Target, Rap1a immunity protein domain-containing protein from Nitrosococcus: MANHKFKTLTLGLWLYLLLPQIAWSDFQNGNQLLKNCTAKNDIQAKAYCIGYVAAIADVLGVGDREIGGWYACLPSHATQGDVVEIAVNWLKKHPSVRGEGASDIAAHALAKAFPCTPTP

Starting binder, a 70-residue minibinder: SLTFDDFLKVAESGDPEAAKSFIKEVIESGLAESFARRLFGSDAADNPDDLKLFLDFAAENPQFFLRRRR

Structure prediction before any mutation:
């Protein structure tokens, strides 16, 4: 009698744990990044966007470090605005990835724009 | 001249009046939209109110836009 009640409560706990949880490995996902990067009349959101994407670009640098498996080789003339535009255009073009962590999305976008292995 | 490299030199100088004068001249020369794109990304130029807000920020905070060193 008691085992059935205990098993029912344990099964409910296990089913809750099996539900897909929104994985937030980052402080923000692509939806939040896109919102900040395109916010109107909001310099604080814009500054947050620029600082975030620029930090990702700094880590990637010239291809000796990776984020989420992505390598990028940024040209010396790239500005903070250039890297923001690349990330924003990628997010606009790929709405299906916006639920993922913003760091991997930005790194992916930069890797596509600035590949490290030029075609011979 | 009014290049992005010249703005970076002004930002590195730490002279707040030079930064304001530089941005004023950028606006008066009709370069506001292209300059805002280099500083903030393309969406910064979509709306005149946003453009003014963002360039005013750049004039007051030129150190925000310093180039990547390495």
């Amino acid at each position: 009698m008691a085992n059935h009640k205990f098993k029912t409560l344990t099964l409910g706990l296990w089913l809750y744990l099996l539900l897909p949880q929104i994985a937030w490995s980052d402080f923000q996902n692509g939806n939040q990044l896109l919102k900040n990067c395109t916010a109107k009349n909001d310099i604080q959101a814009k500054a947050y966007c620029i600082g975030y994407v620029a930090a990702i670009a700094d880590v990637l640098g010239v291809g000796d470090r990776e984020i989420g498996g992505w390598y990028a080789c940024l040209p010396s003339h790239a500005t903070q605005g250039d890297v923001v535009e690349i990330a924003v255009n990628w997010l606009k073009k790929h709405p299906s990835v916006r639920g993922e962590g913003a760091s991997d999305i930005a790194a992916h976008a930069l890797a596509k724009a600035f590949p490290c292995t030029p075609t011979p | 001249s009014l290049t992005f490299d010249d703005f970076l030199k002004v930002a590195e100088s730490g002279d707040p009046e030079a930064a304001k004068s530089f941005i004023k001249e950028v606006i008066e020369s009709g370069l506001a939209e292209s300059f805002a794109r280099r500083l903030f990304g393309s969406d910064a130029a979509d709306n005149p109110d946003d453009l003014k807000l963002f360039l005013d920020f750049a004039a007051e905070n030129p150190q925000f836009f310093l180039r990547r060193r390495r």

The site on the target combines helices with the loops between them. It offers three kinds of surface: a basic side with K40, K46 and K92; an acidic side with D82 and E85; and a greasy patch around I43 and I50. The loop from L74 to T79 forms another edge. The starting binder meets this surface mainly through helices 3, 4 and 5, with help from F4 on helix 1 and from its C-terminal loop.

Each trial applies one or two mutations to the parent, meaning the best design so far. A mutation joins the parent only if the variant ranks better. Structures and outcomes alike are computed; nothing here is a laboratory measurement of binding.

### Trial 1: L39→F and D50→Q

Is the pair L39→F (helix 3) and D50→Q (helix 5) expected to increase the affinity of the binder for the target?

Result: No; a decrease is expected. In the parent, binder L39 only just reaches target I50, Q80 and G81, while D50 lies against K40 and its side chain hydrogen-bonds to the backbone of N41. The variant has no reliably predicted interface. Glutamine lacks the negative charge that suits K40, which may contribute, but the two mutations cannot be separated.

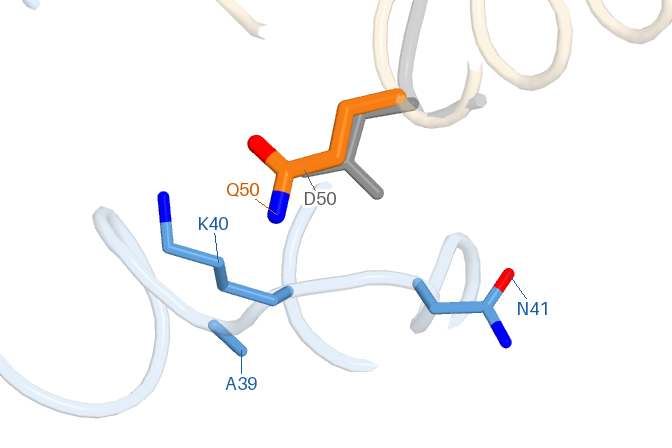
Close-up of D50→Q laid onto the earlier design's pose, with the old side chain gray, the new one orange and target residues A39, K40 and N41 blue. Only one of the repeated predictions is pictured each time, with dashes for its possible hydrogen bonds; the text goes by what most predictions agree on, which may be fewer bonds.

### Trial 2: D50→H

The parent is unchanged. How would you describe the impact of D50→H, on helix 5, on binding?

Result: Strongly negative, most likely. The parent's D50 touches target K40 and hydrogen-bonds through its side chain to the backbone of N41. With histidine, the model does not settle on a trustworthy interface. Giving up a negative charge beside a lysine may cost something in this parent, though the contacts alone do not account for so large a drop.

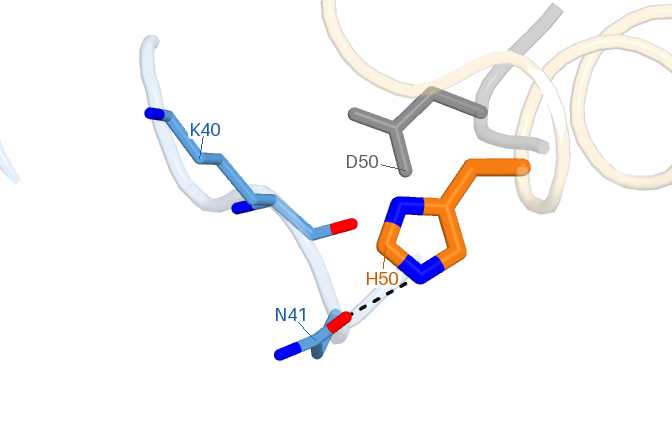
Close-up of D50→H with target residues K40 and N41.

### Trial 3: R38→H

The parent still carries D50. Categorise R38→H, on helix 3: affinity-enhancing, affinity-reducing, or affinity-neutral.

Result: Affinity-reducing, by prediction. In the parent, the R38 side chain forms a salt bridge with target D82, and the residue's backbone hydrogen-bonds to T79. No dependable placement emerges for H38. Histidine is shorter than arginine and mostly uncharged at neutral pH, so it is probably a weaker partner for D82.

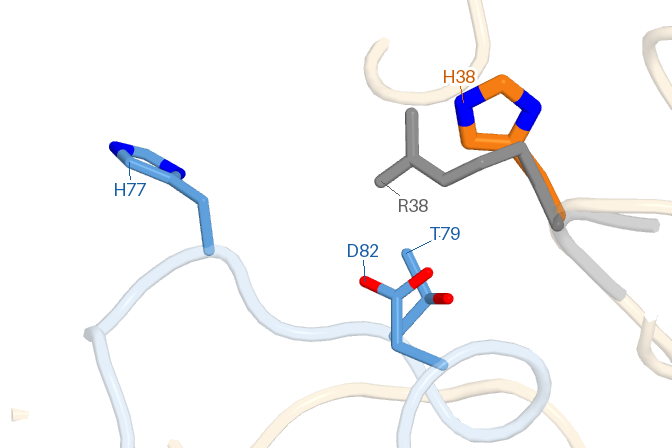
Close-up of R38→H with target residues H77, T79 and D82.

### Trial 4: R38→Q

The parent keeps R38. Does the R38→Q variant retain less affinity for the target than the parent?

Result: Yes, it is predicted to retain less. The contacts at stake are the same: a salt bridge to target D82 and a backbone hydrogen bond to T79. The variant's interface is too uncertain to read. Glutamine is polar but neutral, so it cannot form a salt bridge with D82, a likely part of the loss.

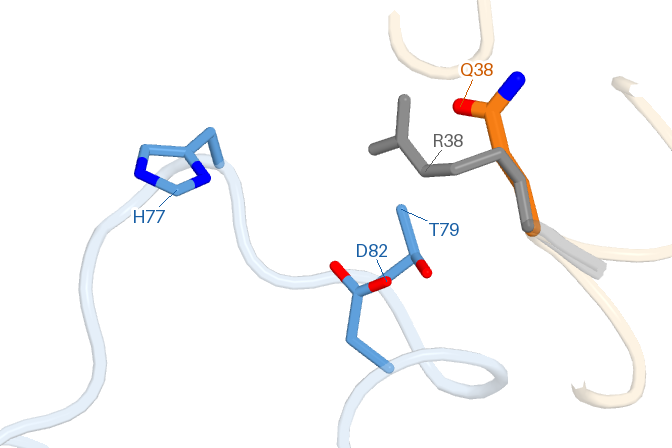
Close-up of R38→Q with target residues H77, T79 and D82.

### Trial 5: R38→Y and F57→L

The parent is as before. Is binding to the target worse or better with R38→Y (helix 3) and F57→L (helix 5) together?

Result: Worse, according to the prediction. The parent's R38 pairs with target D82 and hydrogen-bonds through its backbone to T79, while F57 rests on I43. Neither replacement is placed with confidence. Tyrosine brings an aromatic ring but no positive charge for D82, and leucine is a smaller greasy group than phenylalanine. Either change could matter, and this trial cannot divide the blame.

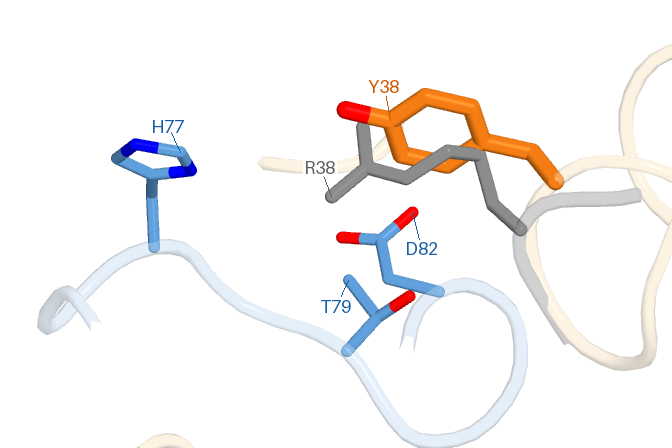
Close-up of R38→Y with target residues H77, T79 and D82.

### Trial 6: D43→N

R38 and F57 remain in the parent. Does predicted binding survive D43→N, on helix 4, intact?

Result: Yes, intact as far as the prediction shows, with no clear gain, so the parent keeps D43. There, D43 forms a salt bridge with target K92. N43 instead hydrogen-bonds to K92 and sits against T38. Asparagine is neutral but still polar, so the new contacts plausibly make up for the lost charge pair.

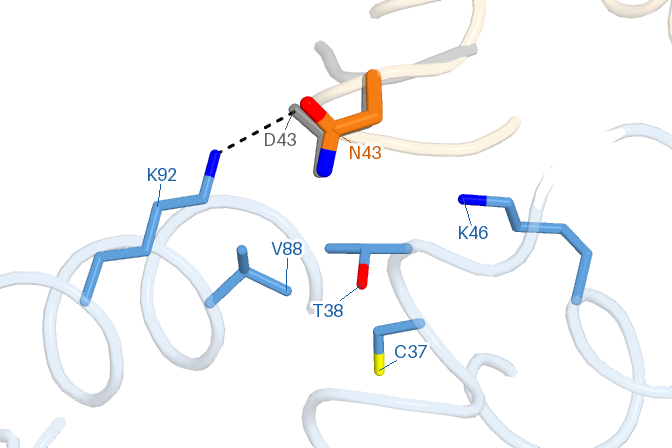
Close-up of D43→N with target residues C37, T38, K46, V88 and K92.

### Trial 7: R37→V and L53→F

Is the pair R37→V (helix 3) and L53→F (helix 5) expected to increase the affinity of the binder for the target?

Result: No; no clear change is expected, and neither mutation is carried forward. V37 loses the salt bridge that R37 makes with target E85 and is left with only marginal contact. F53 keeps L53's contacts with N41 and I43 and adds D42. Elsewhere, binder R38 gains packing on T79 and D82, and D43 gains packing on T38, while F64 loses its backbone hydrogen bond to Q80. Gains and losses may offset each other, but the pair hides each mutation's own effect.

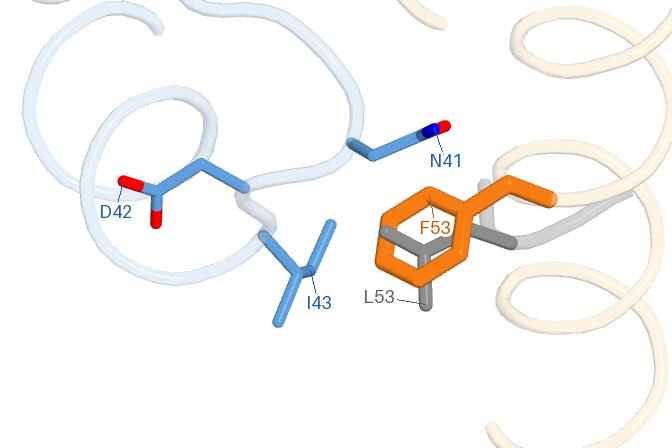
Close-up of L53→F with target residues N41, D42 and I43.

### Trial 8: F54→W

The parent has R37 and L53. How would you describe the impact of F54→W, on helix 5, on binding?

Result: Negative, most likely. F54 packs against target I43 and the K46 side chain in the parent. For W54, the predicted arrangement is not dependable. Both residues are aromatic, but tryptophan is larger, so the space here may suit phenylalanine better.

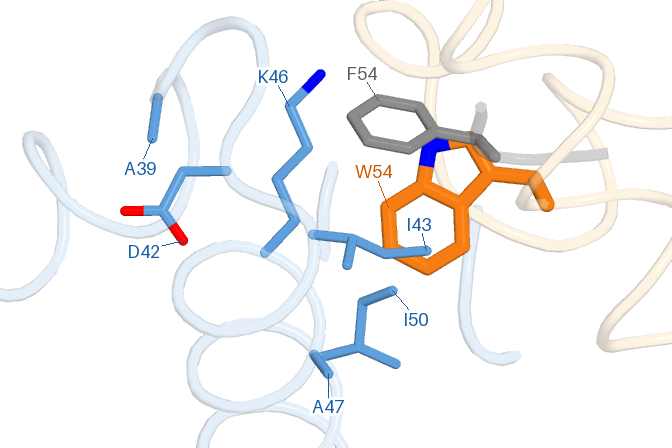
Close-up of F54→W with target residues A39, D42, I43, K46, A47 and I50.

### Trial 9: L39→V

F54 stays in the parent. Categorise L39→V, on helix 3: affinity-enhancing, affinity-reducing, or affinity-neutral.

Result: Affinity-reducing, and strongly so by prediction. Yet the parent's L39 makes only glancing contact with target I50, Q80 and G81, and the variant's interface cannot be trusted. Valine is also greasy, but smaller. Such slight contacts do not explain so large a loss.

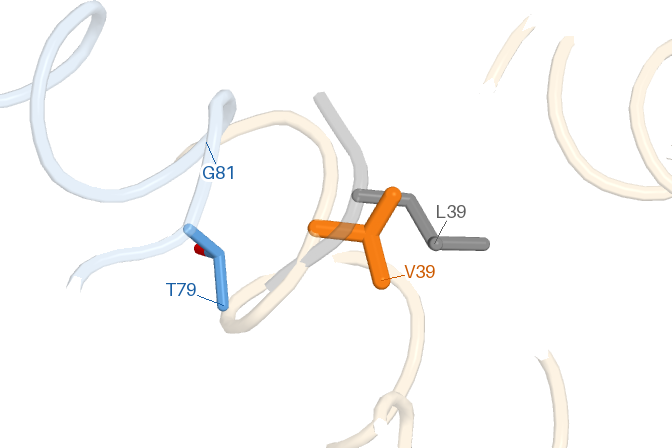
Close-up of L39→V laid onto the earlier design's pose, with target residues T79 and G81.

### Trial 10: L39→N and F40→D

The parent retains L39. Does the variant with L39→N and F40→D, both on helix 3, retain less affinity for the target than the parent?

Result: Yes, it is predicted to retain far less. In the parent, F40 packs on target K46 and I50, beside the lightly contacting L39. The double variant yields no convincing interface. Two greasy side chains become polar, one of them charged, which probably suits I50 poorly. The separate contributions remain unknown.

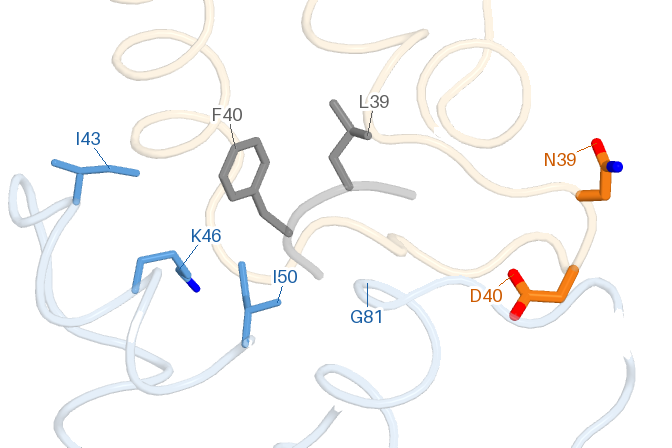
Close-up of F40→D and L39→N laid onto the earlier design's pose, with target residues I43, K46, I50 and G81.

### Trial 11: R37→E

The parent still has L39 and F40. Is binding to the target worse or better with R37→E, on helix 3?

Result: Worse, by prediction. The parent's R37 forms a salt bridge with target E85. The model offers no firm interface for E37, but the mutation reverses the charge, so an attraction to E85 probably becomes a repulsion.

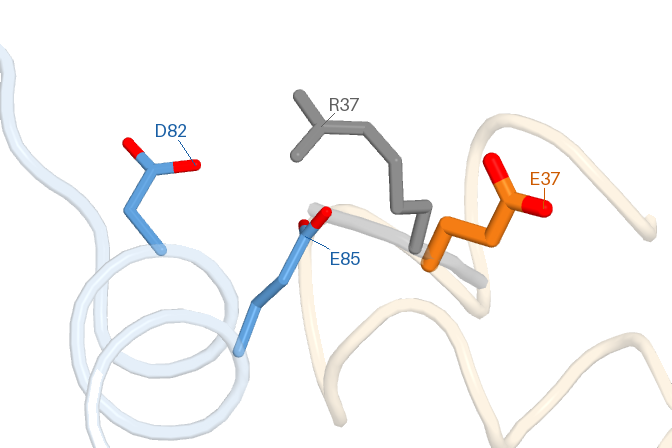
Close-up of R37→E with target residues D82 and E85.

### Trial 12: F4→N and A44→K

R37 remains in the parent. Does predicted binding survive F4→N (helix 1) and A44→K (helix 4) intact?

Result: No, it weakens greatly in the prediction. F4 packs on target T79 in the parent, while A44 comes only marginally near K46. Neither new side chain has a reliable position. Asparagine gives up the aromatic ring, and lysine brings a positive charge towards another lysine; either could hurt, and the pair does not show which does.

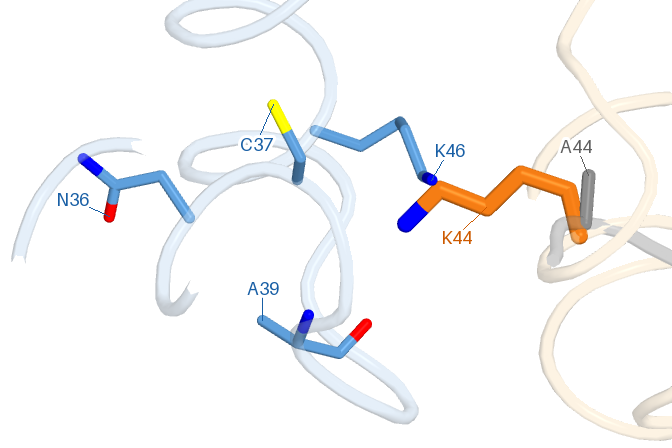
Close-up of A44→K laid onto the earlier design's pose, with target residues N36, C37, A39 and K46.

### Trial 13: R37→N

F4 and A44 stay in the parent. Is R37→N, on helix 3, expected to increase the affinity of the binder for the target?

Result: No; no clear change is expected, and the parent keeps R37. The salt bridge with target E85 disappears, leaving N37 with only a faint contact to G81. Asparagine is neutral, so it loses the attraction without adding a negative charge. That suggests the salt bridge contributes little overall.

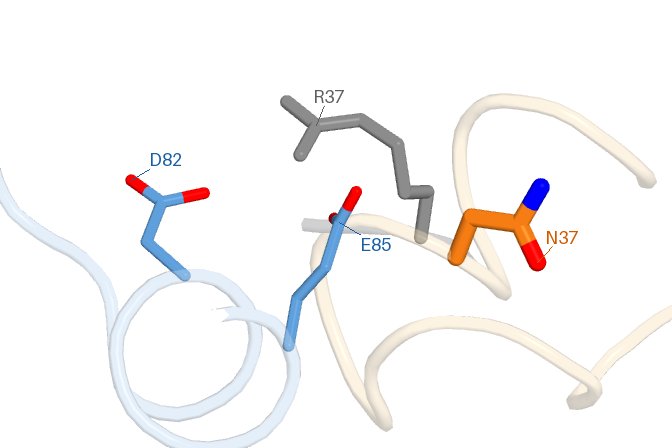
Close-up of R37→N with target residues D82 and E85.

### Trial 14: G41→F and S42→K

How would you describe the impact of G41→F, in a loop, and S42→K, at helix 4, on binding?

Result: Strongly negative, most likely. In the parent, G41 lies at the margin of target G81 and E85, and S42 packs on E85. The variant's interface is not predicted reliably. A lysine could in principle attract E85, so charge gives no obvious reason for the loss. Replacing glycine with bulky phenylalanine may be disruptive, but the pair leaves this untested.

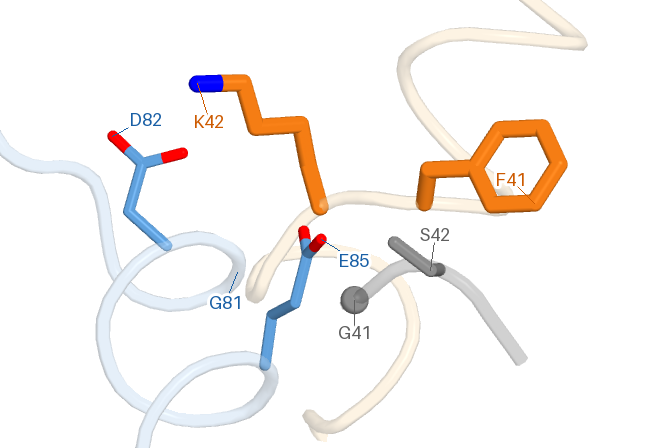
Close-up of S42→K and G41→F laid onto the earlier design's pose, with target residues G81, D82 and E85.

### Trial 15: L8→R

The parent retains G41 and S42. Categorise L8→R, on helix 1: affinity-enhancing, affinity-reducing, or affinity-neutral.

Result: Affinity-enhancing, and strongly so by prediction; L8→R joins the parent. Neither L8 nor R8 has a steady contact with the target. Elsewhere, binder R38 gains packing on T79, D43 gains packing on T38, and the R67 side chain hydrogen-bonds to the backbone of S76. How a change at position 8 leads to these differences is not explained by the contacts.

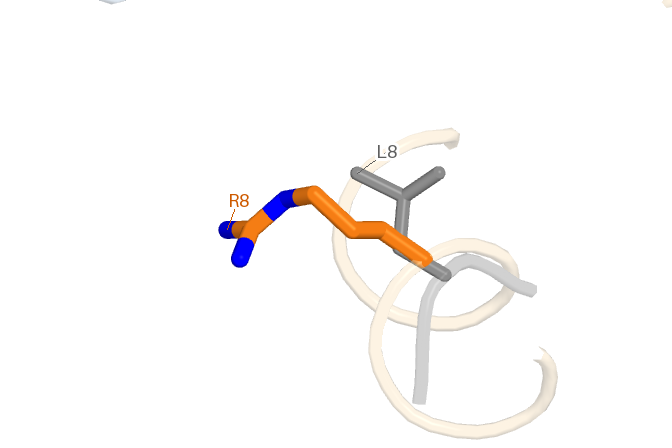
Close-up of L8→R, where no target residue is close enough to be drawn.

### Trial 16: S42→R and D50→H

The parent now contains R8. Does the variant with S42→R (helix 4) and D50→H (helix 5) retain less affinity for the target than the parent?

Result: No, it is predicted to hold more, and both mutations join the parent. S42 only packs on target E85; R42 forms a salt bridge with E85, a backbone hydrogen bond to it and a side-chain hydrogen bond to N89, despite the like charge of nearby K92. D50 touches K40 and bonds to the backbone of N41; H50 bonds to the backbone of K40 and to K46, and packs on N41, D42, I43 and K46.

Elsewhere, L39 gains a backbone hydrogen bond with G81 as R38 loses one. D43 packs on C37 and gains a backbone hydrogen bond to K46, but loses its salt bridge with K92. F40 no longer packs on K46. The added charge pairing at E85 probably helps, but the shares of the two mutations are unknown. D50→H alone fares far worse in the earlier parent, so its effect appears to depend on the rest of the design.

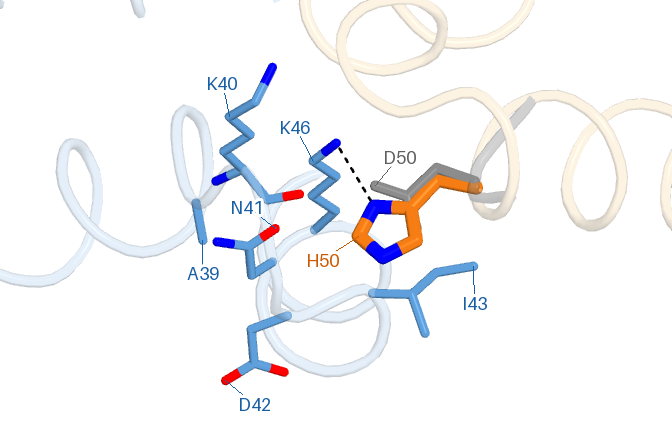
Close-up of D50→H, with the old binder laid onto the new pose and target residues A39, K40, N41, D42, I43 and K46.

### The final design

The best design carries L8→R, S42→R and D50→H, and is predicted to bind far better than the starting binder. Its sequence: SLTFDDFRKVAESGDPEAAKSFIKEVIESGLAESFARRLFGRDAADNPDHLKLFLDFAAENPQFFLRRRR

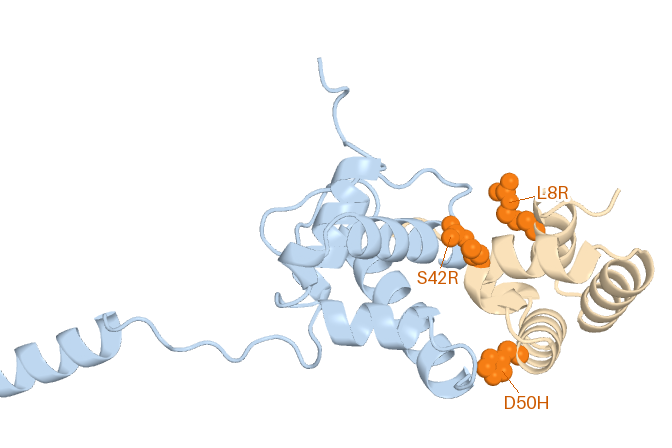
The whole final complex, with the target pale blue, the binder pale orange and the side chains that differ from the start shown as orange spheres.

### What this target wants from a binder

The predictions favor positive charge facing the target's acidic side. At binder position 38, arginine pairs with D82; histidine and glutamine both fare worse, as does tyrosine when combined with F57→L. Position 42 appears to suit arginine, which reaches E85 and N89, though its support comes from a pair. Lysine there is tried only beside G41→F, so it is not ruled out. Position 37 is more forgiving: asparagine is tolerated, and so is valine alongside L53→F, but glutamate is best avoided near E85.

Against the greasy patch, the predictions favor phenylalanine at position 54, where tryptophan looks too large. Phenylalanine also appears suitable at positions 40 and 4, although the polar replacements there are tested only in pairs. Leucine is the safest choice at position 39: valine alone is predicted to be far worse, for reasons its slight contacts do not reveal.

Near K40 and K46, position 50 depends on its surroundings. Aspartate serves the early parent, while histidine is favored only together with R42 in a binder that already has R8. At position 43, aspartate and asparagine perform about equally. Arginine at position 8 is strongly favored without touching the target, a reminder that contacts do not explain every predicted gain.